# Redesigning a minibinder for excinuclease ABC subunit B

The starting design is a minibinder of 68 residues that holds no steady contact with its target, excinuclease ABC subunit B from Paracoccaceae (the sequence may cover just one domain). Nothing here has been assayed: a model predicts every structure and every effect on binding.

Target sequence: MTPRLAALVCLLATPATAWDFSPKPVCTLSNDDGETSVRVTHDPRLDLPYAIQITRQTDTWTQSPVFALRFDGPRSLTISTDRHQLSPDTSTVSVQDRGFGNVLDGIAFGHTATAFLGDQSTTFSTTGAKSAVEQFRNCSTALGV

Starting binder: MKKYELIIQTYDGPQEVTLEKGQYINLNNQKLKAERYEEDGDYATIYAIDEDGNEVEPKFEKEDVKKV

Structure prediction before any mutation:
């Protein structure tokens, strides 16, 4: 009698979401955990070629004068702006800028990120994002110079 | 803000930073205009403005910051 040990490789599924990279139609870095959807894009044809969009999927944003991103991890970082916009349905806050180096570092090397608009916030995981961020950076330099 | 000469431990190893109000530094491959430096408890915070006018507040454990 030979016992067949089915070696069930129990991969510990991290609760962290998967960050994805897509080169088209523009370089796009994205994450969707069912509550919060994040898109980061680079379109070199625009005057402000970098954008981030943060969508609350089961709630909306209430407009406030300041939008902030806080990255928590080995190095903490908070970035604040007053140049954010809300979508017409107020589910998505967006910011466009000339450069996103700090945002990309926060995503790549942080563990969690929190987006704040006034007294409202949403938190999402940035664990495991480094490879997708590296692809996004390589795509951005290859396409946009 | 008084002038600081710092060595900050980063993901890529130690980085030398000279903080002077209104002067630019390079930190994490970003050009930042330094405005203020504070130490509070076990943490040190640089208050800066990036080239797009965003407020950027990198925060370090004090053990990762060495004054020169």
């Amino acid at each position: 009698m030979t016992p067949r040990l089915a070696a069930l490789v129990c991969l510990l599924a991290t609760p962290a979401t998967a960050w994805d990279f897509s080169p088209k139609p523009v370089c796009t870095l994205s994450n969707d955990d069912g509550e919060t959807s994040v898109r980061v894009t680079h379109d070199p044809r625009l005057d402000l070629p970098y954008a981030i969009q943060i969508t609350r999927q089961t709630d909306t944003w209430t407009q406030s004068p300041v939008f902030a991103l806080r990255f928590d991890g080995p190095r903490s970082l908070t970035i604040s702006t007053d140049r954010h916009q809300l979508s017409p349905d107020t589910s998505t806050v967006s910011v466009q800028d000339r450069g996103f180096g700090n945002v990309l570092d926060g995503i790549a090397f942080g563990h969690t990120a929190t987006a704040f608009l006034g007294d409202q916030s949403t938190t999402f995981s940035t664990t495991g994002a480094k490879s997708a961020v590296e692809q996004f950076r390589n795509c951005s330099t290859a396409l946009g110079v | 803000m008084k002038k600081y000469e710092l060595i900050i431990q980063t993901y890529d190893g130690p980085q030398e930073v000279t903080l002077e109000k209104g002067q630019y530094i390079n930190l994490n491959n970003q050009k930042l205009k330094a405005e203020r430096y504070e130490e509070d408890g076990d943490y040190a915070t640089i208050y800066a403005i990036d080239e797009d006018g965003n407020e950027v507040e990198p925060k370090f454990e004090k053990e990762d910051v060495k004054k020169v």

Each trial makes its replacements in the binder, working from the best design so far.

## Trial 1: Y11R

Does Y11R leave binding intact? No, it is predicted to impair binding. The binder's loop residue Y11 has no stable target contact, and trading its aromatic ring for a positive charge gives no reliable pose. The starting design stays.

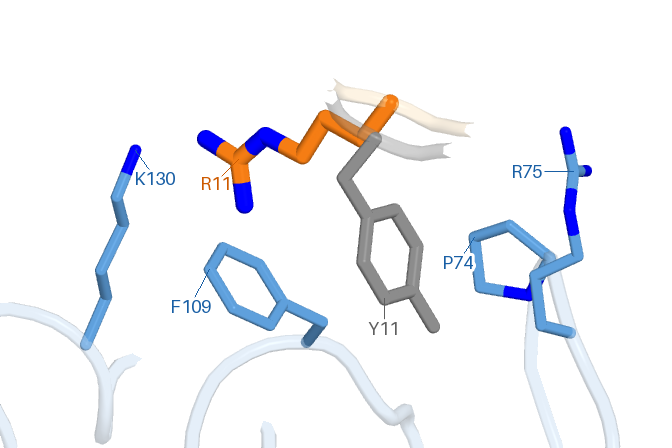
Y11R overlaid on the earlier pose near target P74, R75 and F109, with the old side chain gray, the new one orange and target residues blue. In every panel, a dashed line is a polar contact in that particular model; the description keeps to bonds found in a majority of the models.

## Trial 2: K59N/F60D

Is the K59N/F60D version a better binder than the best design so far? No, it is predicted to be poorer. The pair removes a positive charge and an aromatic ring from strand 6 and adds an acid. Neither original residue grips the target, and the variant's placement is uncertain, so contacts cannot explain the drop.

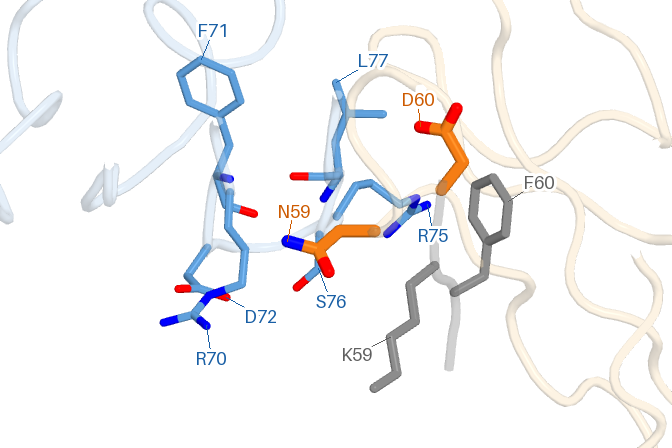
K59N/F60D overlaid on the earlier pose, with target R75, S76 and L77.

## Trial 3: Y11E/V56L

Is binding stronger or weaker with Y11E/V56L? Weaker, the model says. The loop receives an acid and strand 6 a larger hydrophobic side chain. Neither position has a dependable contact before or after, and their effects cannot be separated.

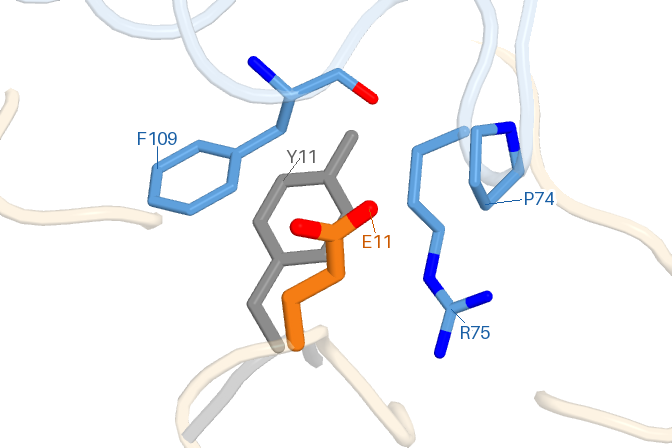
Y11E overlaid on the earlier pose, with target P74, R75 and F109.

## Trial 4: Q9R

Does binding survive Q9R unharmed? No, predicted binding falls. The neutral Q9 in strand 1 has no lasting partner on the target, and a longer, charged arginine leaves the pose unresolved.

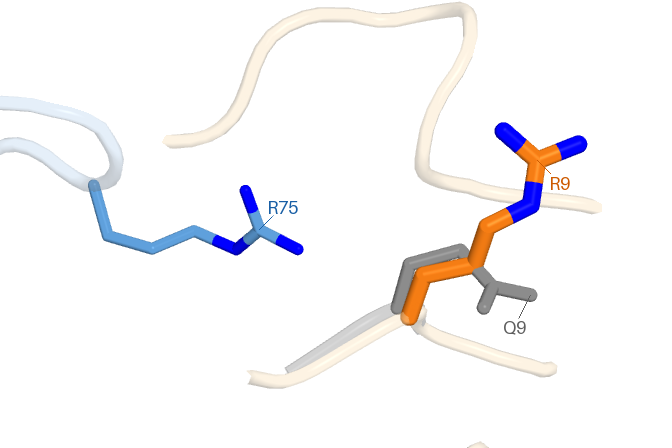
Q9R overlaid on the earlier pose, with target R75.

## Trial 5: E51D/E57P

Does E51D/E57P make a better binder? No, a poorer one in the prediction. One replacement shortens a loop acid, and the other puts proline in strand 6. Proline lacks the backbone NH used in strand pairing, a possible cost, but neither design offers steady contacts here to confirm it.

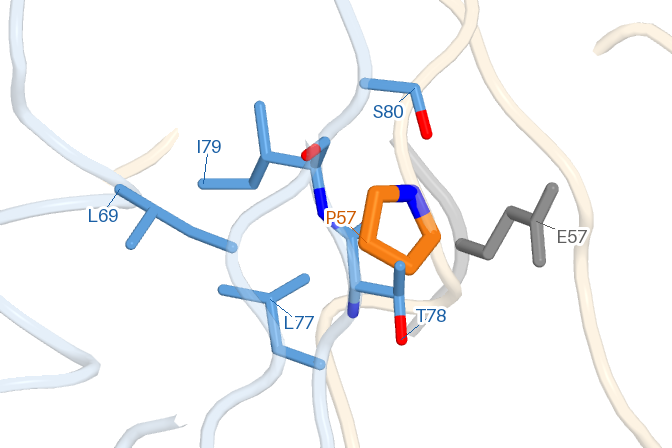
E57P overlaid on the earlier pose, with target L77, T78 and I79.

## Trial 6: Q30L

Which word fits the Q30L variant's binding, stronger or weaker? Weaker, as modelled. Leucine removes a hydrogen-bonding amide from strand 4. The glutamine has no firm target contact, and the added hydrophobic surface yields no convincing pose.

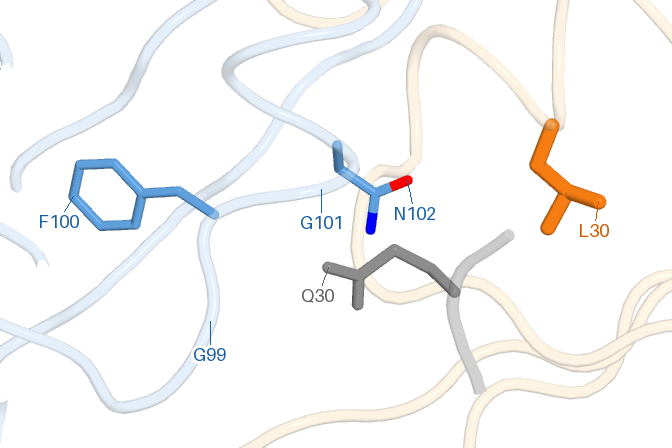
Q30L overlaid on the earlier pose, with target G99, F100, G101 and N102.

## Trial 7: L32Y/N54G

Does L32Y/N54G preserve binding? No, it is expected to harm it. Strand 4 gains an aromatic ring, while strand 6 loses a polar side chain and may become more flexible. With no settled contacts at either position, the cause remains open.

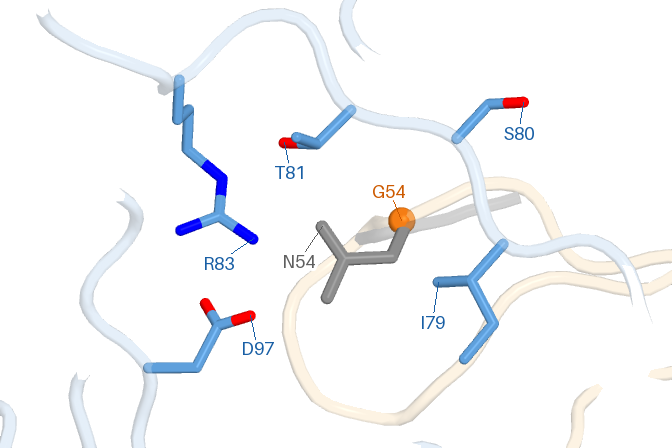
N54G overlaid on the earlier pose, with target I79, T81, R83 and D97.

## Trial 8: E55L/F60L

Does the E55L/F60L version outdo the best design so far? No, its computed binding is poorer. Leucines take the place of an acid and a ring in strand 6, neither of them anchored to the target, and the variant cannot be placed reliably.

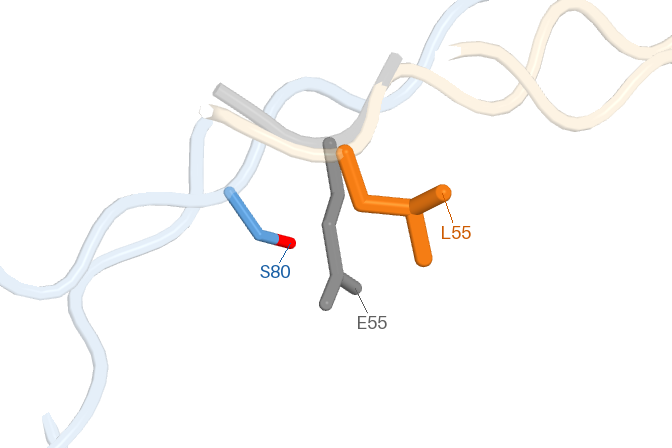
E55L overlaid on the earlier pose, with target S80.

## Trial 9: F60S

Does F60S make binding stronger or weaker? Weaker, by prediction. A small, polar serine in strand 6 produces no trustworthy pose. The binder's F60 has no stable contact to lose, so the interface offers no explanation.

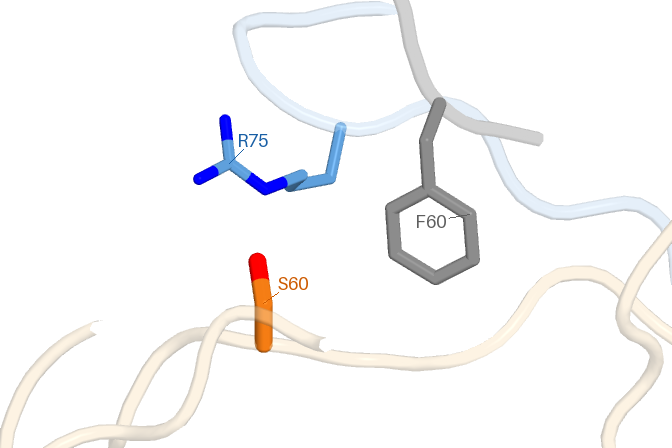
F60S overlaid on the earlier pose, with target R75.

## Trial 10: Y11K/E57F

Does Y11K/E57F leave binding intact? No, modelled binding suffers. The loop tyrosine becomes lysine and a strand 6 acid becomes aromatic, with no dependable contacts before or after. All three charged replacements of Y11 fare worse, although only Y11R is tested alone.

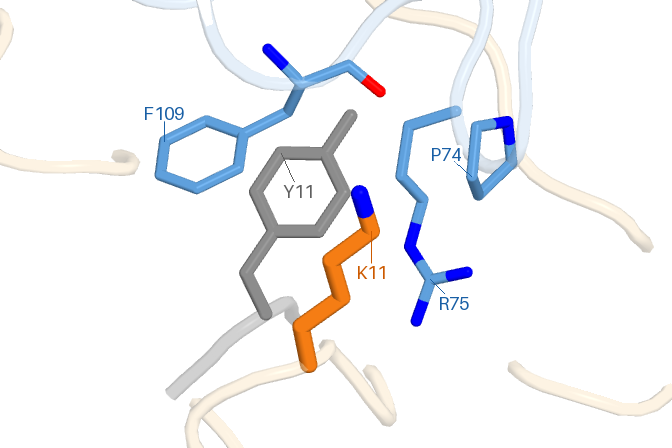
Y11K overlaid on the earlier pose, with target P74, R75 and F109.

## Trial 11: F60L

Is the F60L version the better binder? No, it is predicted to be the poorer one, again without a settled pose. Leucine keeps this position hydrophobic yet loses ground, as serine does, which suggests that the ring itself matters. The starting design remains the best so far.

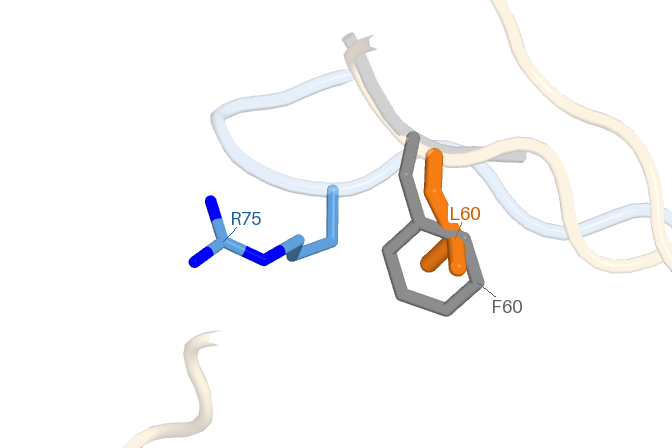
F60L overlaid on the earlier pose, with target R75.

## Trial 12: P58S

Is binding stronger or weaker with P58S? Much stronger, the model predicts. The binder's P58, in strand 6, has no steady contact, and serine only grazes target S76 and L77, but the pose shifts. Binder N29 now hydrogen-bonds to target D105, binder Q30 bonds to the backbone of target N102, and binder N54 rests against target I79.

So light a touch from serine is unlikely to account for the gain. More plausibly, removing proline's rigid ring lets strand 6 adopt a shape that can pair with the target's strand. P58S is carried forward.

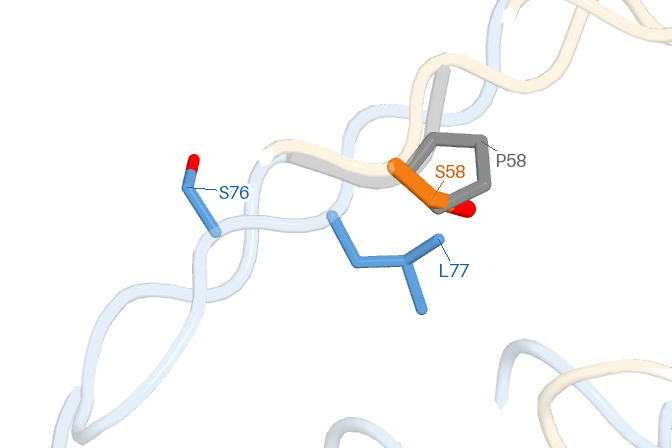
P58S with target S76 and L77.

## Trial 13: E55H/E61P

Does E55H/E61P leave binding intact? Yes, and it is predicted to improve it. Both replacements remove acids from strand 6. Binder H55 keeps the backbone-to-backbone hydrogen bond that E55 makes with target S80. Binder P61 brushes target P74 and R75, where E61 has no steady contact, and binder N28 gains a hydrogen bond to target N102.

Proline may be acceptable here because it lies beyond the paired stretch. Neither replacement can be credited alone, and both are kept.

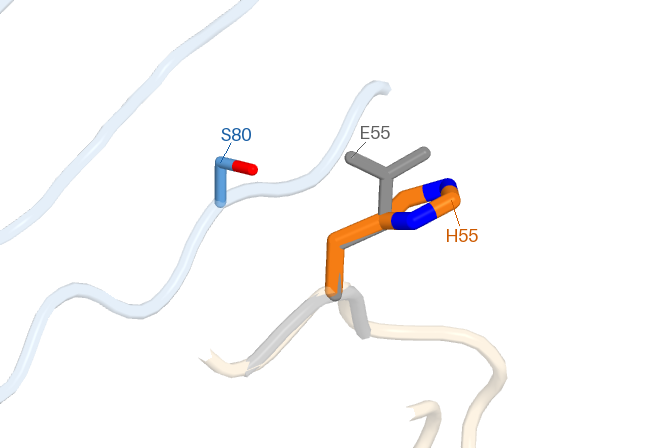
E55H with target S80.

## Trial 14: L27E

Is the L27E version a better binder than the best design so far? No, it is predicted to be far poorer. The binder's L27, in strand 3, only skims target N102, whereas glutamate brings a negative charge close to target D105. Binder N28 loses its hydrogen bond and packing with target N102, and binder Y11 loses its packing against target R75. Repulsion between the acids probably unsettles the wider interface. Leucine stays.

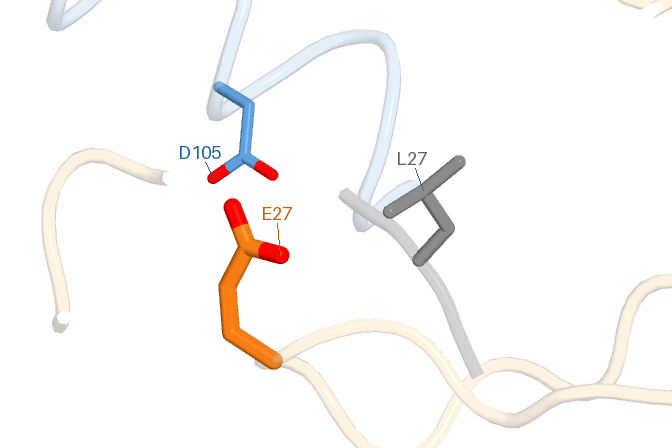
L27E near target D105, with the old binder overlaid on the new pose.

## Trial 15: D12Y

Does D12Y make binding stronger or weaker? Stronger, according to the model. The binder's loop residue D12 has no stable contact, but tyrosine hydrogen-bonds to target D105 and lies against both D105 and F109. Its neighbor Y11 gains packing with target P74 and a hydrogen bond to the backbone of target R75.

Binder N28 gives up its contacts with target N102, and binder N29 its bond to target D105. The trade likely pays because tyrosine offers both a hydroxyl for the acid and a ring for the hydrophobic surface. D12Y is retained.

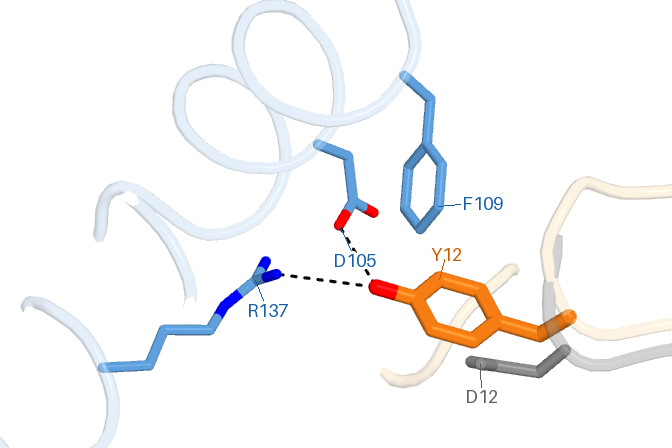
D12Y with target D105, F109 and R137.

## Trial 16: Q9D/E51I

Does Q9D/E51I leave binding intact? Yes, predicted binding is essentially untouched. Binder position 9, in strand 1, still hydrogen-bonds to target R75, and loop position 51 to target R98. Both bonds use the binder's backbone, which probably explains the tolerance for such different side chains. Neither replacement is adopted.

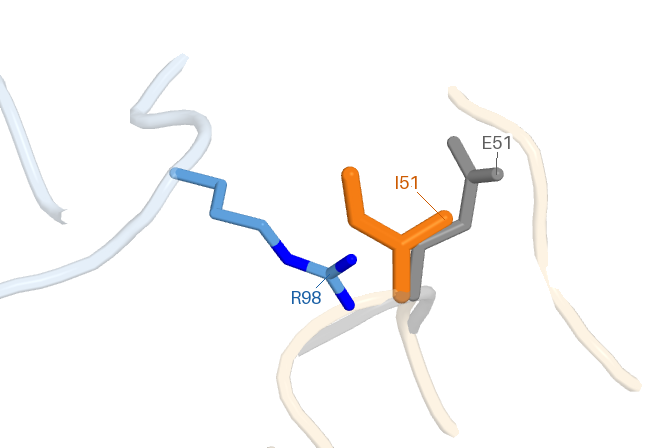
E51I with target R98.

## What this target wants from a binder

The best design overall carries D12Y/E55H/P58S/E61P. It is predicted to bind far better than the start, with a confidently modelled interface.

Final binder: MKKYELIIQTYYGPQEVTLEKGQYINLNNQKLKAERYEEDGDYATIYAIDEDGNHVESKFPKEDVKKV

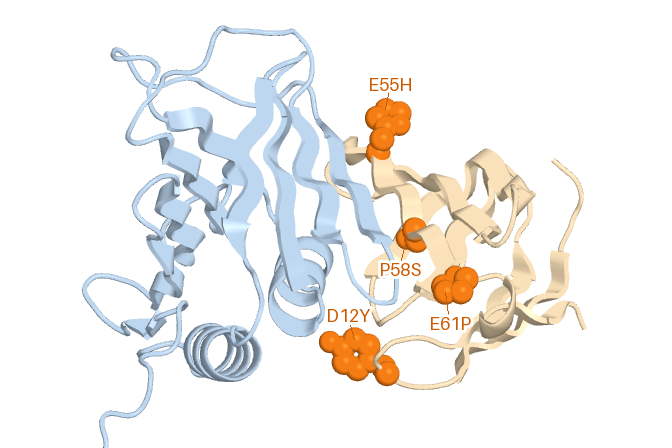
The whole final complex, with the target pale blue, the binder pale orange and the side chains that differ from the start as orange spheres.

The predictions favor a strand that pairs with the target: binder H55, E57 and K59 make backbone hydrogen bonds with target S80, T78 and S76, respectively. Backbone shape seems to matter most here, with serine preferred to proline at binder position 58.

They also favor aromatic residues at one end of this strand pair. Binder Y11 covers target P74, R75 and F109, while binder Y12 engages target D105 and F109. Binder F60 lies against target R75, which also forms a salt bridge with binder D64.

The other end suits short polar side chains. Binder N54 packs against target I79 and hydrogen-bonds to T81, R83 and D97. Binder D52 forms a salt bridge with target R98 and bonds to the backbone of R98 and G99, despite sitting near the like-charged D97. Nearby, binder Q30 rests on target G101. Binder positions 9 and 51 contribute through their backbones and appear more forgiving.

Above all, the predictions argue against proline within the pairing stretch and an acid at binder position 27, beside target D105. Keeping the rings of Y11 and F60 also looks prudent, although they were varied only while the binder lacked a settled pose.